# Designing a minibinder against a DinB family protein

The target is a DinB family protein from Exiguobacterium sp.

Target sequence: MYRTKQDFITDWETSSRGTLDVLRPVTDEALGQAIVPGHNSLGWIGWHVTTALGYFTNLLGFRLSALKSLTQPNEAATIADQYERYAGEILRAAEQFTDDYLLEEVDVHGTMKPRGAVLRMMMDHQTHHRGQMTVLLRQAGLPVPGVMVPTKEQMTK

Starting minibinder: NKFLEQFSEKEQELAKKAVYNMIVYAFFFAGPGDENSETKKKLFLKALNYYKDKNPKVYEALKDLIENFDDVFELFDFFIDILD

Predicted starting complex, target first:
């Protein structure tokens, strides 16, 4: 869990940049790319990662700016732009965190958890889906960024 | 917002929290691209159950609101108006 704002801010800056690096190569034509027919597509996962930030921050007790549509955007750039906006809103909110705020417990569907643990859950959730997206980018023939480690392509240059 | 006029200021604040919670809950569990109105409405109602014992008046009003909309997109627009 995160016990200090600076530990969270440092991780969030790195991780949100990595997630944005995976979102930016997505094209409108590739939004429908899925591992097999009937499973979550690249566009679905990208938008889920973005809107899930609203779910986790609501558990923490603060709101992100409202979405204006119930539907997934049909433009890949819109998904990436919205993620960048939400990442920035979270970073700005994190500047006001205190150690006591992070230790304070919140209700996660009947289980009490420190806010610092919920922030870890948010971080882990996006890391999980970001990994799924790198596989789908490769299936679509799109550039795959080296997020946590260099790609095979980067290592053989 | 006329829906909110039936409530005290404290009840209006709770209703807005419940509406926001329903939206983010449904996006998270159904996914943002699910066009199935019944799936989203079921998730709205599931999220609303948290408030059943906390404030039955707000709970029943929101439950009736959700059940009286046929179109989830119109319901969503109404939710956004409540949050404004």

Nothing was tested in the laboratory: all structures and effects on binding are a model's predictions.

## Step 1: F28->L

The mutation F28->L, in the binder's second helix, was predicted to weaken binding greatly. The phenylalanine had rested against target H48, A52, Y55, F56 and H125, and with leucine the binder could not be placed reliably. This largely aromatic pocket probably needs a broad, flat ring, which the smaller, branched leucine cannot supply.

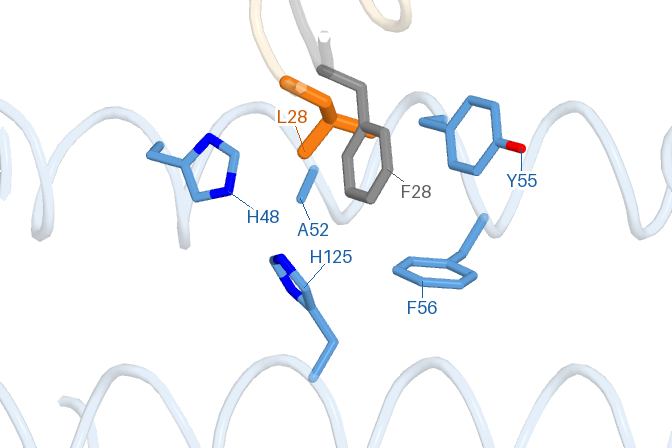
F28->L beside target H48, A52, Y55, F56 and H125, with the old side chain in gray, the new one in orange and target residues in blue. The close-ups each come from a single predicted structure, whose polar contacts are dashed; the text goes by what most predictions agree on, which may be fewer bonds.

## Step 2: N21->S

With N21->S, also in helix 2, the starting design was predicted to bind far worse. The asparagine had formed a hydrogen bond with target N58, whereas the variant had no trustworthy bound structure. Serine is shorter but can also form hydrogen bonds, so the contacts alone do not explain so large a drop.

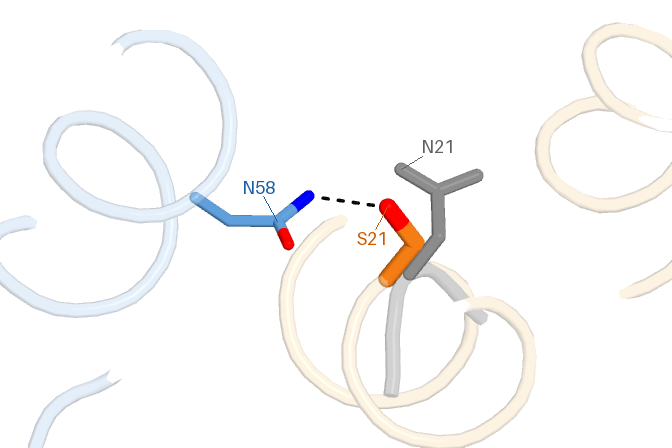
N21->S and target N58.

## Step 3: F29->Q

Predicted binding was weaker after F29->Q in helix 2. The phenylalanine had lain against target Y55, but glutamine found no lasting partner. A new hydrogen bond from the backbone of binder K16 to target R63 evidently did not make up for the lost aromatic packing. The starting design stayed in place.

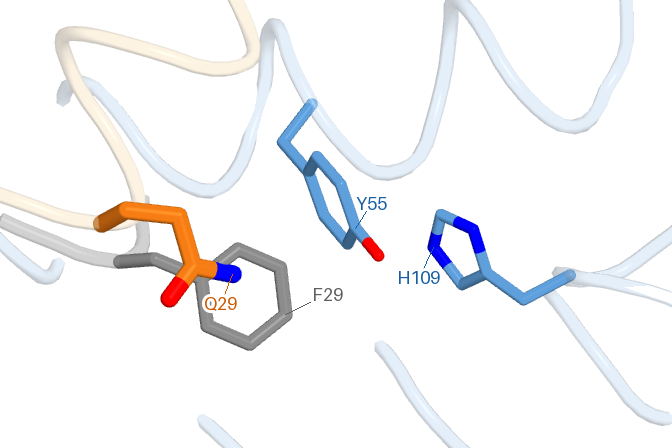
F29->Q with target Y55 and H109.

## Step 4: P32->Q

P32->Q, in the loop after helix 2, was predicted to strengthen binding. Proline had sat against target W44, W47 and H48. Glutamine kept the W44 contact, lay against target N40, and formed hydrogen bonds with the backbone of target H39 and S41 and with the S41 side chain. Binder K40 meanwhile lost its packing against target L70.

The gain probably came from giving an exposed target loop a flexible amide that both donates and accepts hydrogen bonds, as proline's ring cannot. This variant became the best design so far.

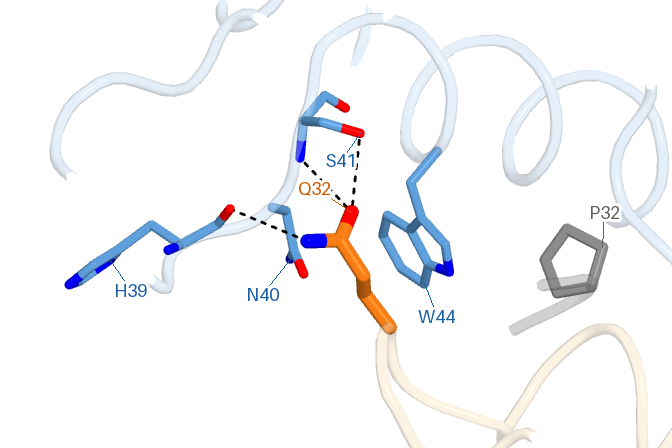
P32->Q with target H39, N40, S41 and W44, the old binder superimposed on the new pose.

## Step 5: V24->F and F27->W

The design carrying both V24->F and F27->W in helix 2 was predicted to bind worse than the best design so far. Binder F24 retained valine's contacts with target G54 and Y55 but not N58. Binder W27 stayed against target L70 and formed a hydrogen bond with its backbone, while losing target T51 and L67.

Binder I23 now reached target L70, but binder V72 and F73 no longer did, and binder Q32 lost its bond to the target H39 backbone. The added bulk may have shifted the helix, though this step could not separate the mutations. Both were dropped.

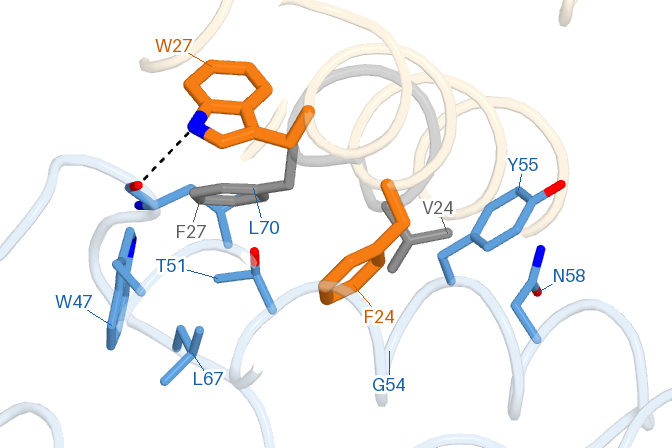
V24->F and F27->W among target T51, G54, Y55, N58, L67 and L70.

## Step 6: F76->Y

Introducing F76->Y in the binder's fifth helix made predicted binding much weaker. The phenylalanine had leaned on target loop residues K68, S69 and L70, and with tyrosine no dependable binding arrangement emerged. The contacts do not reveal why an added hydroxyl was so costly in this design, and F76 was retained.

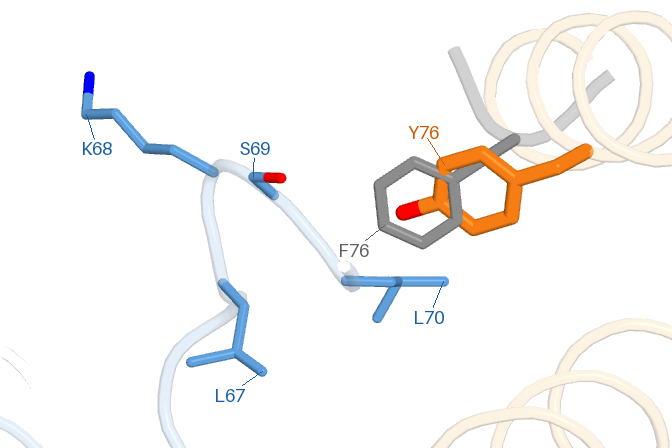
F76->Y beside target L67, K68, S69 and L70.

## Step 7: V72->A

V72->A, in helix 5, left predicted binding about the same. Valine had packed against target L70, which alanine only grazed. Binder K40 regained its contact with that leucine, while binder Y25 lost target H109 and binder F73 lost target T71. With several binder residues around target L70, the valine's share seemed dispensable. The mutation was not adopted.

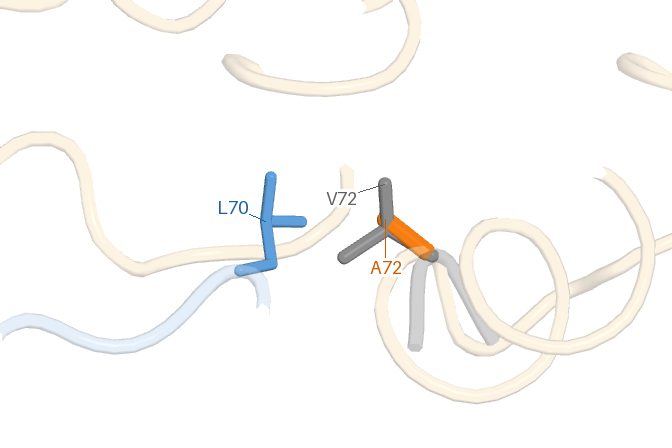
V72->A and target L70.

## Step 8: F27->W

On its own, F27->W was predicted to weaken binding. Tryptophan touched the same target residues as phenylalanine, T51, L67 and L70, but binder Q32 again lost its hydrogen bond to the target H39 backbone. The larger ring thus found no new partner and may have nudged the nearby binder loop out of position. It could account for at least part of the loss in step 5, and was set aside.

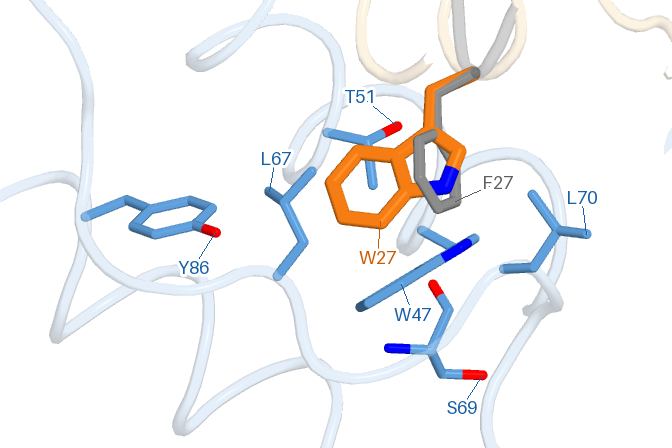
F27->W with target W47, T51, L67, S69 and L70.

## Step 9: F27->L

With F27->L, the design was predicted to bind better. Leucine preserved the packing against target T51, L67 and L70. New hydrogen bonds joined the backbone of binder F28 to target H48 and that of binder A30 to target W44, and binder F44 came to rest on target L70. Contacts were lost between binder Y25 and target H109, and between binder F28 and target F56.

A smaller hydrophobic side chain plausibly covered the same patch while letting the end of helix 2 settle closer. L27 joined Q32 in the best design so far.

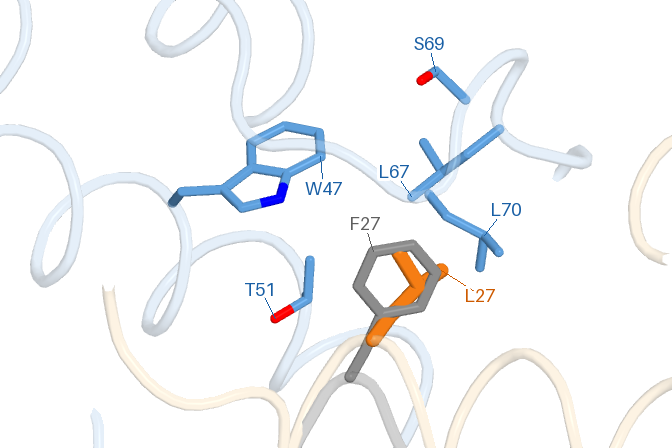
F27->L with target W47, T51, L67, S69 and L70.

## Step 10: A30->F

Predicted binding was weaker with A30->F, in the loop following helix 2. The alanine's backbone hydrogen bond to target W44 disappeared, and phenylalanine hardly reached that residue. Also lost were the contacts of binder L27 with target L67, binder F44 with target L70, and binder Q32 with the target H39 backbone. The ring seemed to disturb the loop without finding a surface to cover, so alanine stayed.

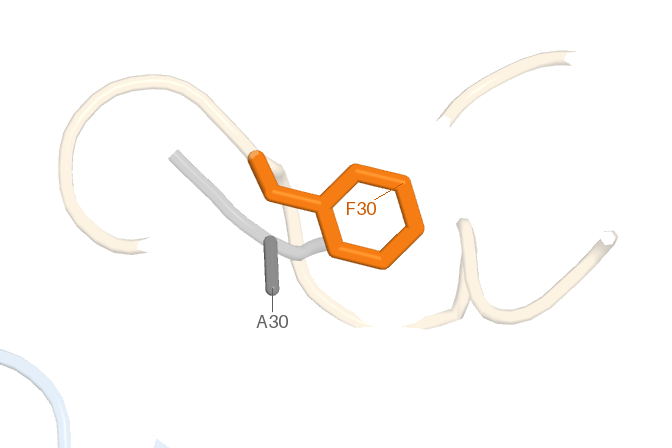
A30->F, with no target residue near enough to be drawn.

## Step 11: Y20->E

The helix 2 mutation Y20->E was predicted to weaken binding. Tyrosine had packed against target N58 and R63 and formed a hydrogen bond with the backbone of target L64. Glutamate contacted only R63, with which it made a salt bridge. Charge pairs near solvent often contribute little, and this one apparently could not replace the ring's packing and the hydroxyl's reach. Y20 was kept.

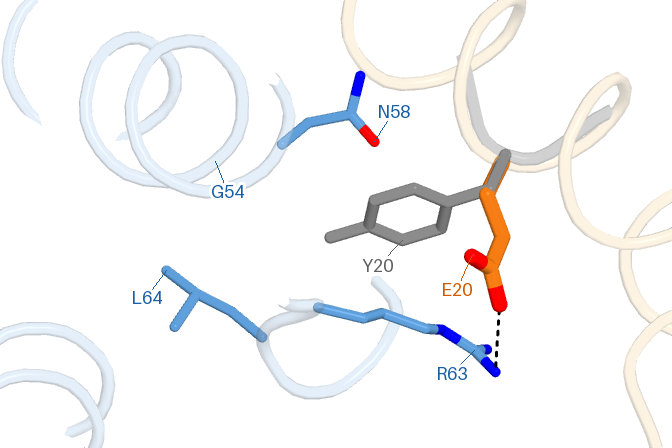
Y20->E with target G54, N58, R63 and L64.

## Step 12: L27->Y

L27->Y gave a design predicted to bind worse. Tyrosine still touched target T51, L67 and L70 and added a hydrogen bond to the target S69 backbone, while binder F28 recovered target F56. However, the gains of step 9 vanished: the backbone bonds from binder F28 and A30, and the packing of binder F44 on target L70. Leucine had now outperformed phenylalanine, tryptophan and tyrosine, suggesting that an aromatic ring is too bulky here, and it remained.

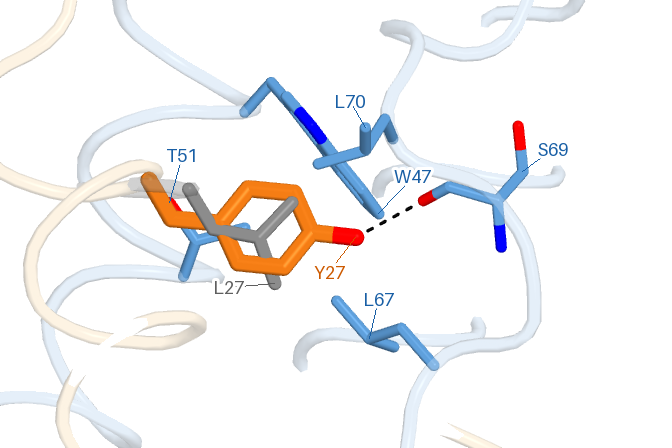
L27->Y with target W47, T51, L67, S69 and L70.

## Step 13: F28->L and F29->G

Combining F28->L with F29->G made predicted binding far weaker. Binder F28 had contacted target H48, A52, Y55 and H125, and binder F29 had also covered Y55. Without these rings, no convincing complex was obtained. Glycine can destabilize a helix, but its role was unclear, since F28->L alone had been severely damaging in step 1. Neither mutation was carried forward.

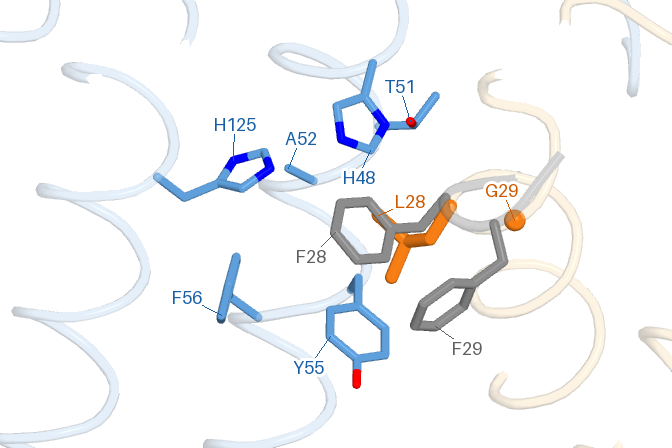
F28->L and F29->G near target H48, A52, Y55, F56 and H125, the variant superimposed on the earlier design's pose.

## Step 14: K40->Y

K40->Y, in the binder's third helix, was predicted to strengthen binding. Lysine had only brushed target L70, whereas tyrosine packed against it. A ring probably offers this hydrophobic residue a better surface than a mobile, charged chain does.

Binder Y25 and F28 regained target H109 and F56, respectively, and binder E35 formed a hydrogen bond with target W44. Binder L27 lost target L67, and the backbone bonds from binder F28 and A30 disappeared, so those bonds were apparently not essential. Y40 became part of the best design so far.

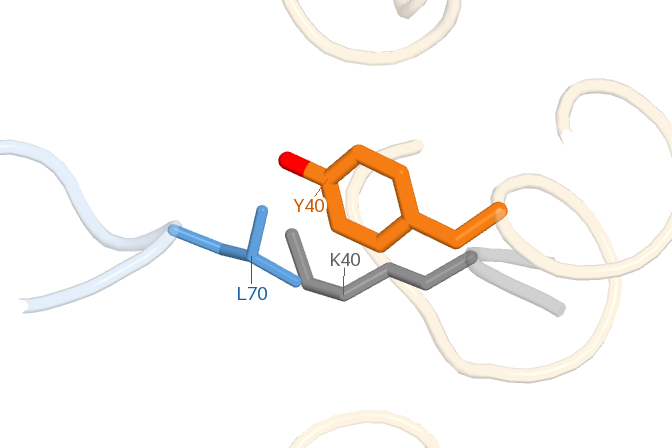
K40->Y and target L70.

## Step 15: L27->E and F73->Y

With L27->E in helix 2 and F73->Y in helix 5, the design was predicted to bind worse. Glutamate kept leucine's contact with target T51 but traded target L70 for L67. Binder Y73 packed against target L70 as phenylalanine had, and binder V72 also made contact there. An unpaired charge on a mostly nonpolar patch was a plausible cause, although neither mutation was tried alone. Both were discarded.

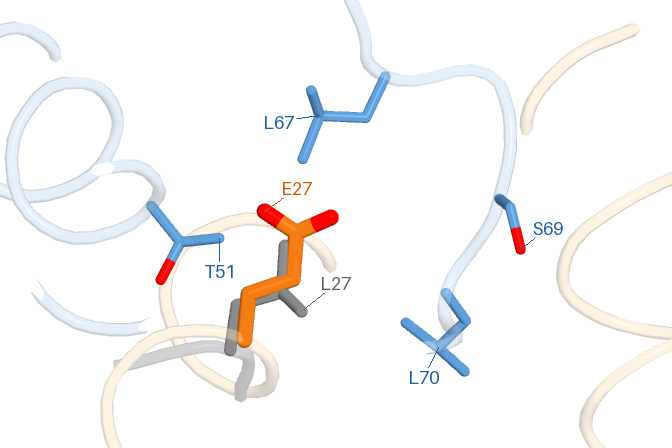
L27->E with target T51, L67, S69 and L70.

## Step 16: N21->S and F76->Y

Together, N21->S and F76->Y were predicted to strengthen binding. Serine maintained the hydrogen bond to target N58. Tyrosine kept target S69 and L70, exchanged packing on target K68 for L67, and formed a hydrogen bond with the L67 backbone. Binder V72 also packed against target L70.

Each mutation had sharply weakened predicted binding alone, in steps 2 and 6. The mutations adopted since then may have steadied the interface enough to accommodate them, or the pair may have depended on each other. Neither could be credited separately, and both were kept.

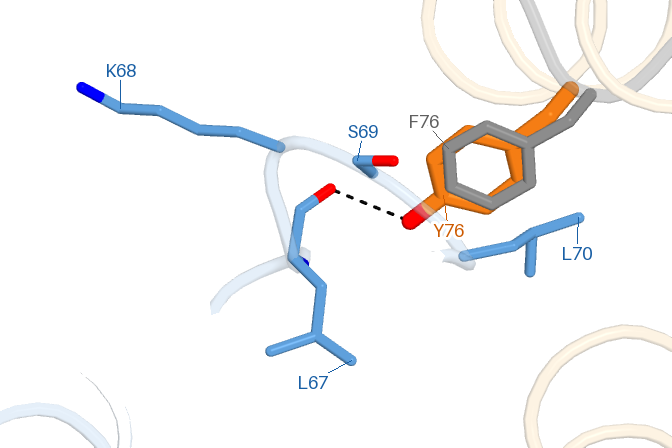
F76->Y beside target L67, K68, S69 and L70.

## The resulting design

The design from step 16 was the best overall, carrying N21->S, F27->L, P32->Q, K40->Y and F76->Y. It was predicted to bind far better than the starting design, and its interface was modelled with confidence.

Final sequence: NKFLEQFSEKEQELAKKAVYSMIVYALFFAGQGDENSETYKKLFLKALNYYKDKNPKVYEALKDLIENFDDVFELYDFFIDILD

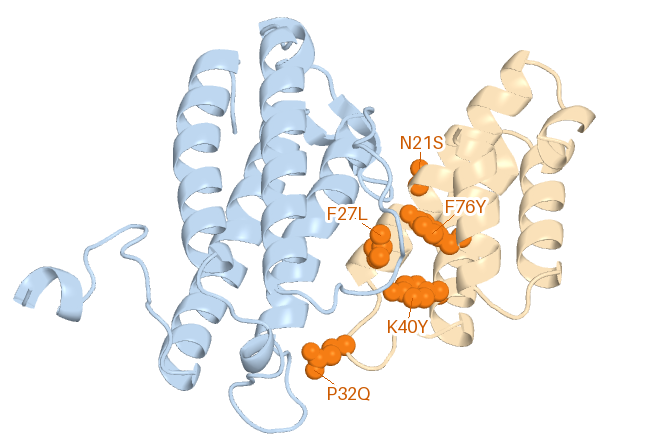
The final complex, with the target in pale blue, the binder in pale orange and the side chains that differ from the start as orange spheres.

## What this target wants from a binder

The predictions favored an aromatic anchor on helix 2: binder F28 in the pocket of target H48, A52, Y55, F56 and H125, with binder F29 against Y55. Further along, they favored tyrosine at binder position 20, reaching target N58, R63 and L64, and a small hydrogen-bonding residue at 21 facing N58. Binder V24 sat over target G54, Y55 and N58. Binder Y25 met target H109 and binder Y50 met target D107, though neither was varied.

Around target L70, the predictions favored a hydrophobic cluster of binder L27, Y40, F73 and Y76, with V72 apparently a minor member. At the target's H39 to S41 loop, they favored glutamine at binder position 32 for its hydrogen bonds, with a small residue at 30.

They argued against giving up the rings at binder positions 20, 28 and 29, and against aromatic bulk at 27 or 30. Glutamate at 27 and phenylalanine at 24 also looked unfavorable, but only alongside other mutations. A new salt bridge or hydrogen bond did not pay when other contacts were lost. Finally, binder S21 and Y76 were favored only as a pair in the improved design, so a mutation's predicted effect should be checked again once the rest of the interface has changed.